# Fitting a nanobody to a Pedobacter HPt domain

A phenylalanine projects from one helix of the target, an HPt domain-containing protein from Pedobacter, and several nanobody side chains gather around its ring. Nearby lie other nonpolar residues, mixed with polar and acidic ones.

Target sequence: MPQPNSYTAPEYEYIDLSYIETLSNGDLAFEKEIVEIFIDQILEDLHLLNTNFNEGNFNQLKQSAHYMLPSISILGLENKLKTELEALDTLDAPYKILKKHVHTITMVCQKARKEAISLVHTL

Starting nanobody: QLQLVESGGGLVQAGGSLRLSCTASGSVRLMGWFRQGPGKEREFVAVISTRSGSTYYVDSVKGRFTISRDNAKNTLYLQMNSLKSEDTAVYYCAALSYKSKPELYWGKGTRVTVSS

This is the structural model for those sequences.
Amino acid sequence: MPQPNSYTAPEYEYIDLSYIETLSNGDLAFEKEIVEIFIDQILEDLHLLNTNFNEGNFNQLKQSAHYMLPSISILGLENKLKTELEALDTLDAPYKILKKHVHTITMVCQKARKEAISLVHTL
Amino acid sequence: QLQLVESGGGLVQAGGSLRLSCTASGSVRLMGWFRQGPGKEREFVAVISTRSGSTYYVDSVKGRFTISRDNAKNTLYLQMNSLKSEDTAVYYCAALSYKSKPELYWGKGTRVTVSS
Repeated sequence: MPQPNSYTAPEYEYIDLSYIETLSNGDLAFEKEIVEIFIDQILEDLHLLNTNFNEGNFNQLKQSAHYMLPSISILGLENKLKTELEALDTLDAPYKILKKHVHTITMVCQKARKEAISLVHTL
Repeated sequence: QLQLVESGGGLVQAGGSLRLSCTASGSVRLMGWFRQGPGKEREFVAVISTRSGSTYYVDSVKGRFTISRDNAKNTLYLQMNSLKSEDTAVYYCAALSYKSKPELYWGKGTRVTVSS
């Protein structure tokens, strides 16, 4: 069997490194710098998202979801959050459903951030 | 489309110095230098975060090369000192864009030739 660190990416529950590895072309130092940018960015994204939801600023909530898209894309979270992000982009769901989506986005991004921090420590 | 324009390449004797520049036409999240020597694959040289200013260098250039950025001019620099013949390459500027799906952009390169 090939050794894990030679042929397979680490198994993460939330993040998907496929796009980062495409961008870095296998250069681990470059990958680390990309990941570090979005570890910080996603925390700011979540703060803005939750603030606008809690204050009832739903047009700003939509904009907050758009601002998260770079972090979502880099960390490979598109498939996990597609339904939630589309609902926030259209605002065509009841309040109860939007609340659930904001919670799901928050939980997934917090877990992803923890995994990204762990990744940086291995690089 | 983000554009990256390098300058500062040239011919230099071993032990000499050159300073490369790269100007980006728009906002970027990360900038760095790669190089491709004759018959070789493109390889990483140095990177700087535009947010934190943190830097990282490939081992072969540590202590000789310094990456820096002028945020006001949106310009990346590579100061190359104590040049060796092994540093002969086309040097490419690379930058990560500020798009919803961030993308890596490359300059056309600037040639550095280090003669004995």

All structures and binding effects described here are computed, not measured. Numbering runs sequentially along each chain, without an antibody scheme. Mutations are always in the binder, and each design is built on the running best and compared with it.

## Binder positions 29 and 49

Binder R29 rests against target F38 and P70. What happens when R29F replaces its charged chain with an aromatic ring?

Result: Predicted affinity is much higher, and this becomes the running best. F29 lies against target P70 and I74, while binder F44 and S49 gain hydrogen bonds to target D27 and Q41, respectively. A hydrophobic side chain probably suits this nonpolar patch better than a charge does.

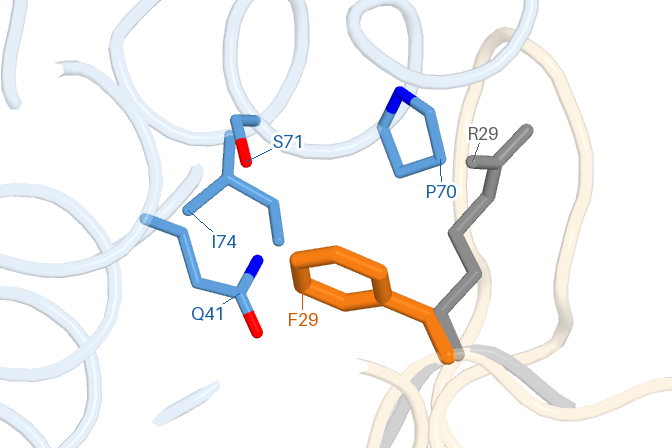
R29F near target Q41, P70, S71 and I74, with the old binder laid onto the new pose, the old side chain gray, the new one orange and target residues blue. Dashes in these pictures mark polar contacts in a single prediction; a bond that most other predictions lack is treated as absent in the text.

Binder S49 touches target I37 and hydrogen-bonds to target Q41. How does S49N, with its larger amide, fare?

Result: Predicted affinity is lower, so serine stays. N49 keeps both interactions, and the contacts leave the drop unexplained.

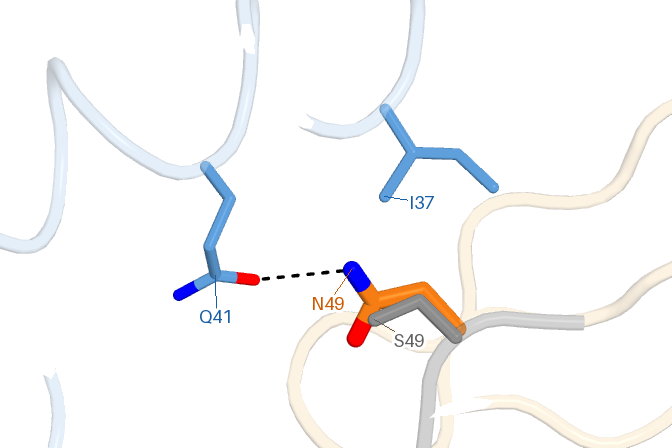
S49N beside target I37 and Q41.

What about S49T, which keeps the hydroxyl that serine offers target Q41 and adds a methyl group?

Result: This design has much lower predicted affinity. T49 only grazes target I37 and Q41, and binder F29 loses target I74. Branching close to the backbone may be awkward here.

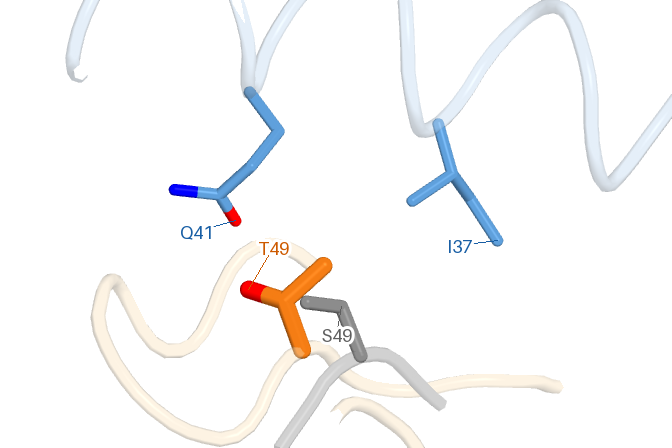
S49T beside target I37 and Q41.

Binder F29 covers target P70 and I74 in the running best. What does the smaller, still hydrophobic F29L do?

Result: Predicted affinity is higher, and L29 is carried forward. It contacts target F38 and P70, and binder L96 also reaches F38. Better nonpolar packing may outweigh the hydrogen bonds lost elsewhere.

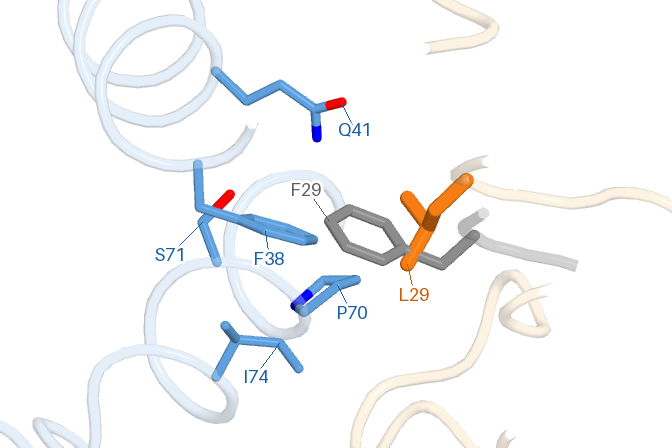
F29L among target F38, Q41, P70, S71 and I74.

## The long binding loop and the surrounding face

Binder S97, in the long CDR3 loop, has no lasting contact with the target. Does S97P matter?

Result: Predicted affinity is much lower, and the mutation is dropped. Proline makes no stable contact either, but binder L30 loses target I37 and binder K101 loses target Y19. Proline restricts the backbone, so it may act through the loop's shape.

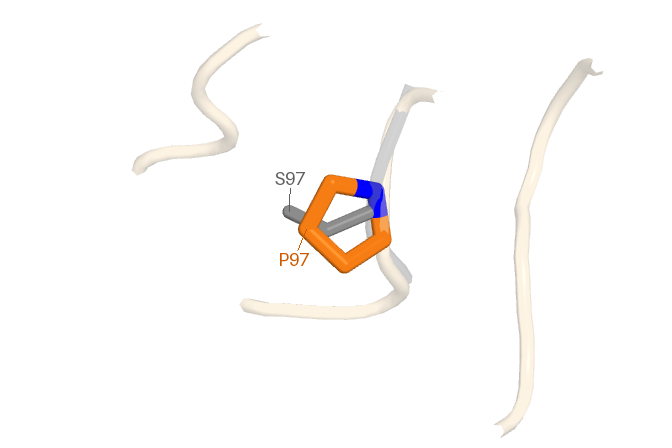
S97P, with no target residue near enough to be drawn.

Binder Y56 lies on target E33, E36 and I37, and binder Y98 on target Y67. Binder K101 touches target Y19 and forms a salt bridge with target E78. What follows from Y56F, Y98V and K101R together?

Result: The combination gives lower predicted affinity. F56 and R101 keep their predecessors' partners, whereas V98 loses target Y67 and just brushes P70. The missing ring is a plausible cause, though no mutation is tested alone.

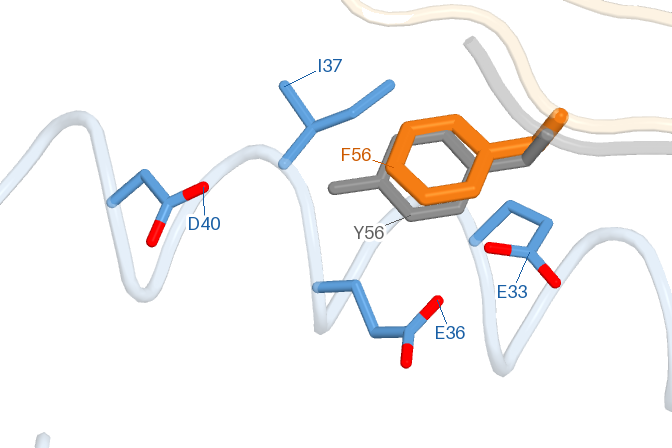
Y56F near target E33, E36, I37 and D40.

Binder S100 sits against target L69, K101 engages target Y19 and E78, and binder E103 skims Y19. How do S100E, K101S and E103Q play out?

Result: Predicted affinity is much lower. Q103 gains a backbone hydrogen bond to target Y19, but S101 has no steady partner and E100 hardly reaches target E78. Removing a positive charge while adding a negative one near that glutamate may be unfavorable.

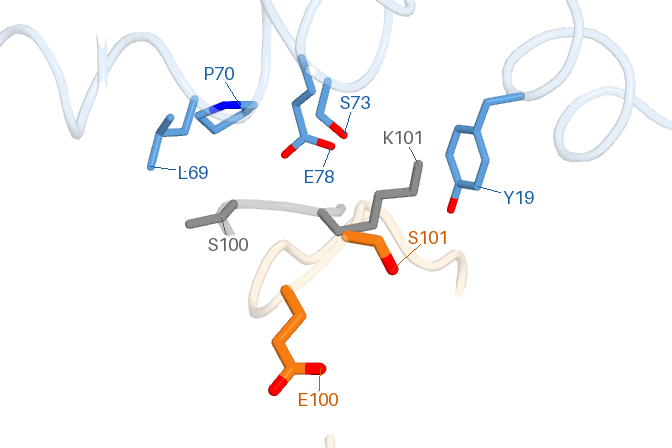
K101S and S100E near target Y19, L69, P70, S73 and E78.

## Around target I37, Q41 and P70

With leucine at binder position 29, S49 still meets target I37 and Q41. What does S49N do in this setting?

Result: Predicted affinity comes out much lower. N49 touches target I37 but lacks the bond to Q41. Binder L29 also loses target P70, and binder F44 loses target D27 and F30, suggesting a wider shift in the fit.

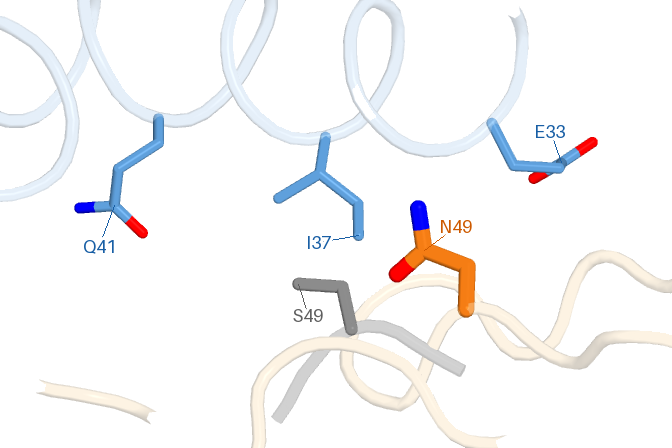
S49N near target E33, I37 and Q41.

Binder L29 contacts target F38 and P70, S100 contacts target L69, and K101 contacts target Y19 and E78. What comes of L29E, S100Y and K101F?

Result: Predicted affinity is much lower, and the binder cannot be placed reliably enough to read its contacts. A carboxylate facing the nonpolar patch could be costly, but any of the mutations may contribute.

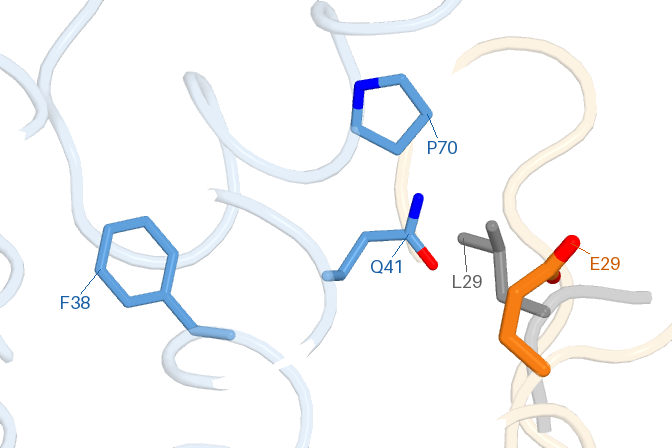
L29E with target F38, Q41 and P70.

Suppose instead that L29R, Y98L and S100Y replace the residues touching target F38 and P70, Y67, and L69, respectively. Which way does the prediction go?

Result: Much lower predicted affinity leaves the running best unchanged. Y100 retains target L69, but R29 only skims target Q41 and L98 only skims target P70. Lost packing at both positions probably contributes.

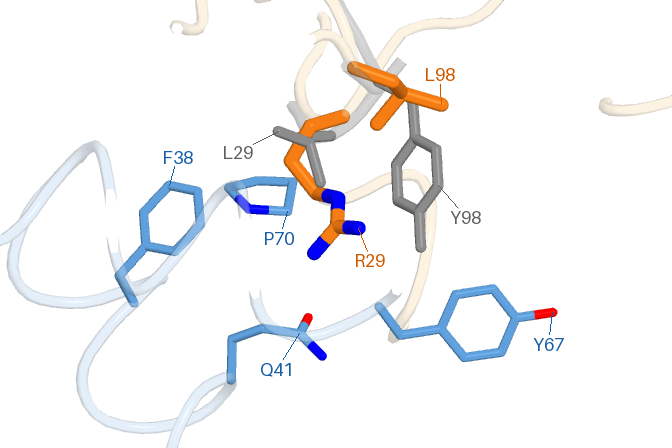
L29R and Y98L near target F38, Q41, Y67 and P70.

Binder L29 rests on target F38 and P70, S49 meets target I37 and Q41, and S97 has no steady partner. What happens when L29F, S49N and S97P arrive together?

Result: Predicted affinity is higher, and all three enter the running best. F29 contacts target I37 and P70, N49 hydrogen-bonds to target Q41, and P97 grazes P70. Binder Y56 gains a hydrogen bond to target D40, and K101 gains backbone hydrogen bonds to target Y19 and S73.

Each of these residues was less favored in a single-position comparison. Yet only P97 separates this design from the earlier one carrying F29 and N49, so proline appears to help in their company, perhaps by holding the loop in a shape that suits this pose.

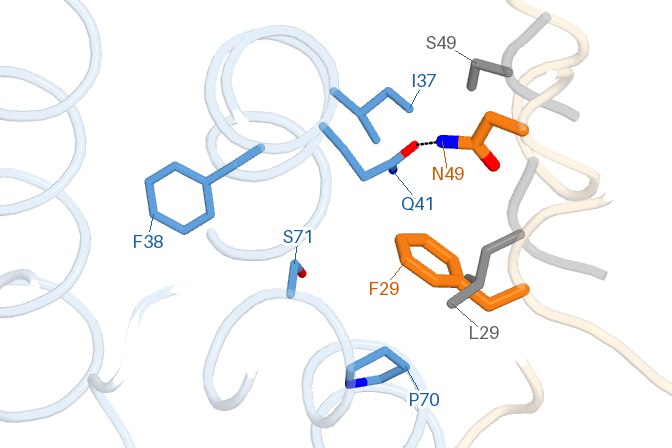
L29F and S49N among target I37, F38, Q41, P70 and S71.

Now binder N49 hydrogen-bonds to target Q41 and S100 to target E78, while K99 lightly touches target L69, P70 and S73. What is the effect of N49Y, K99S and S100L?

Result: Predicted affinity is much lower. Y49 lies on target I37 and Q41, L100 reaches target L69 and K82, and S99 remains marginal. Binder L30 loses target I37, P102 loses target I74, and K101 loses its backbone bond to target Y19. The added bulk may displace useful contacts.

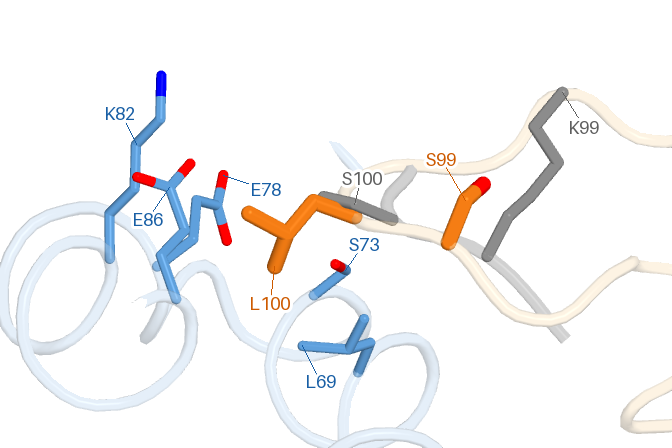
S100L and K99S near target L69, S73, E78, K82 and E86.

## The helical face around target F30

Binder F29 touches target I37 and P70, binder L30 touches I37, and binder L104 touches target L23 and F30. How do F29Y, L30Y and L104M compare?

Result: They give much lower predicted affinity. Y29 contacts target P70 and I74 and hydrogen-bonds to S71, Y30 moves to target I34, and M104 keeps only target F30. Losing packing against target I37 and L23 may matter, though the effects cannot be separated.

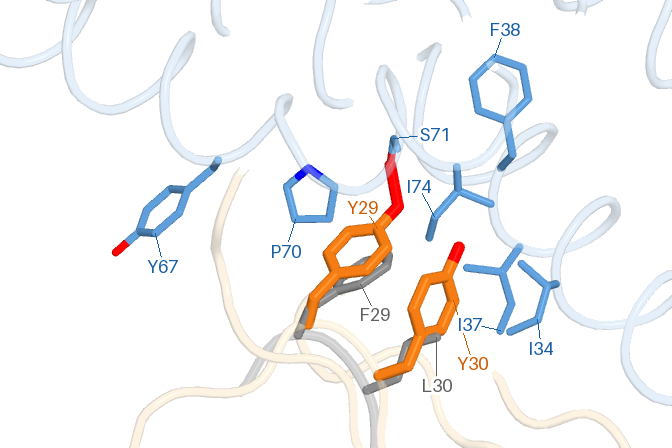
F29Y and L30Y among target I34, I37, F38, Y67, P70, S71 and I74.

What if L104F alone puts a ring where leucine meets target L23 and F30?

Result: Predicted affinity is much lower. F104 keeps both partners, but binder K101 loses target Y19 and P102 loses target I74. The larger ring probably nudges the neighboring loop out of place.

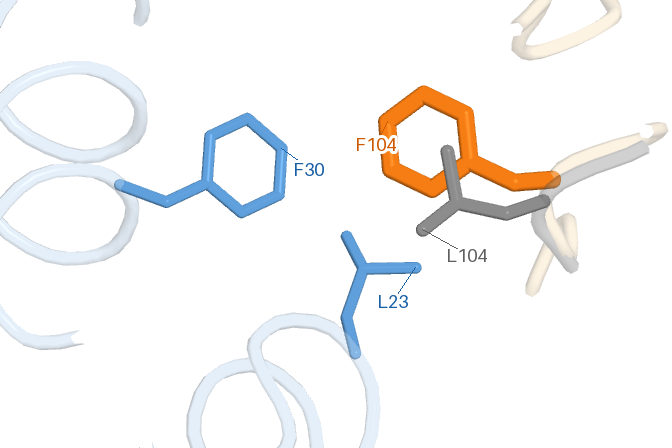
L104F beside target L23 and F30.

## The acidic edges

Binder Y56 lies across target E33 and I37 and hydrogen-bonds to target D40. What does Y56H change?

Result: With histidine, predicted affinity is much lower. H56 keeps that packing but hydrogen-bonds to target E33 instead of D40. Tyrosine's larger ring and longer reach likely fit this edge better.

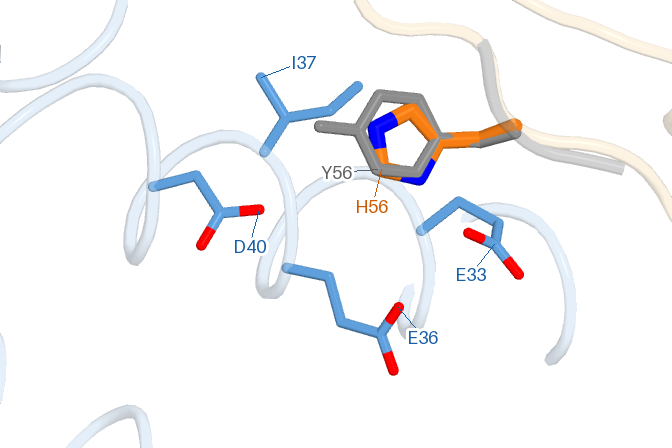
Y56H near target E33, E36, I37 and D40.

Binder K101 rests on target Y19, pairs with target E78, and makes backbone hydrogen bonds to target Y19 and S73. How does K101S fare alone?

Result: Predicted affinity is lower. S101 hydrogen-bonds to target S73 and E78 but leaves Y19, and binder P102 loses target I74. Either lost length or lost charge could be responsible.

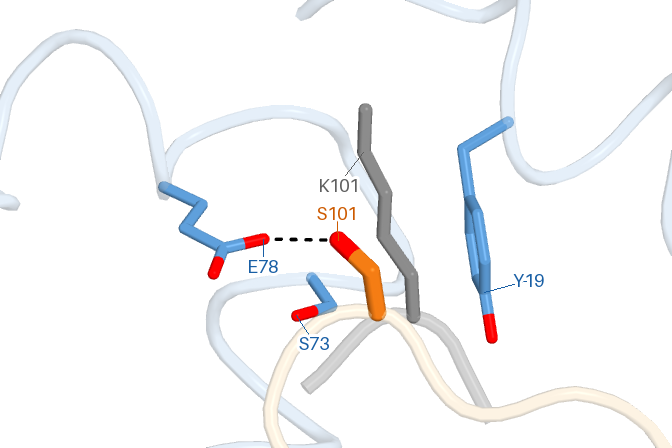
K101S near target Y19, S73 and E78.

And what of K101M, which puts a long, uncharged chain where lysine meets target Y19, S73 and E78?

Result: Predicted affinity is about the same, and the running best keeps lysine. M101 lacks the salt bridge but lies against target Y19 and S73, preserving the backbone bonds. Length and packing therefore seem to matter more than charge.

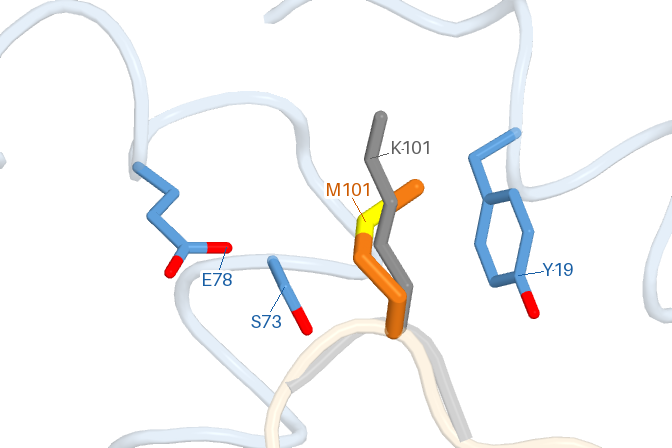
K101M near target Y19, S73 and E78.

## The whole interface

The overall best design carries R29F, S49N and S97P. Its modelled interface is confident, and its predicted affinity is much higher than the starting nanobody's.

Final sequence: QLQLVESGGGLVQAGGSLRLSCTASGSVFLMGWFRQGPGKEREFVAVINTRSGSTYYVDSVKGRFTISRDNAKNTLYLQMNSLKSEDTAVYYCAALPYKSKPELYWGKGTRVTVSS

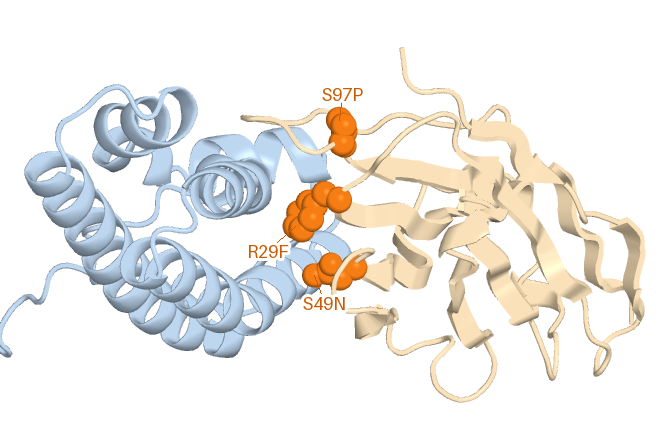
The final complex, with the target pale blue, the binder pale orange and side chains that differ from the start as orange spheres.

The predictions favor a hydrophobic center, with binder F34, F44 and L104 around target F30, binder L30 on target I37, and phenylalanine or leucine at position 29 against target P70. At the edges, they favor Y56 reaching target D40, a small polar residue at 49 bonding to target Q41, and probably an aromatic residue at 98 against target Y67. In the loop, they favor a long side chain at 101, lysine or methionine, beside target Y19, with P102 seated on target P70 and I74.

They argue against charge at 29, threonine at 49, histidine at 56, serine at 101 and phenylalanine at 104. N49 and P97 are favored only together and alongside F29, so these binder positions are best judged as a set.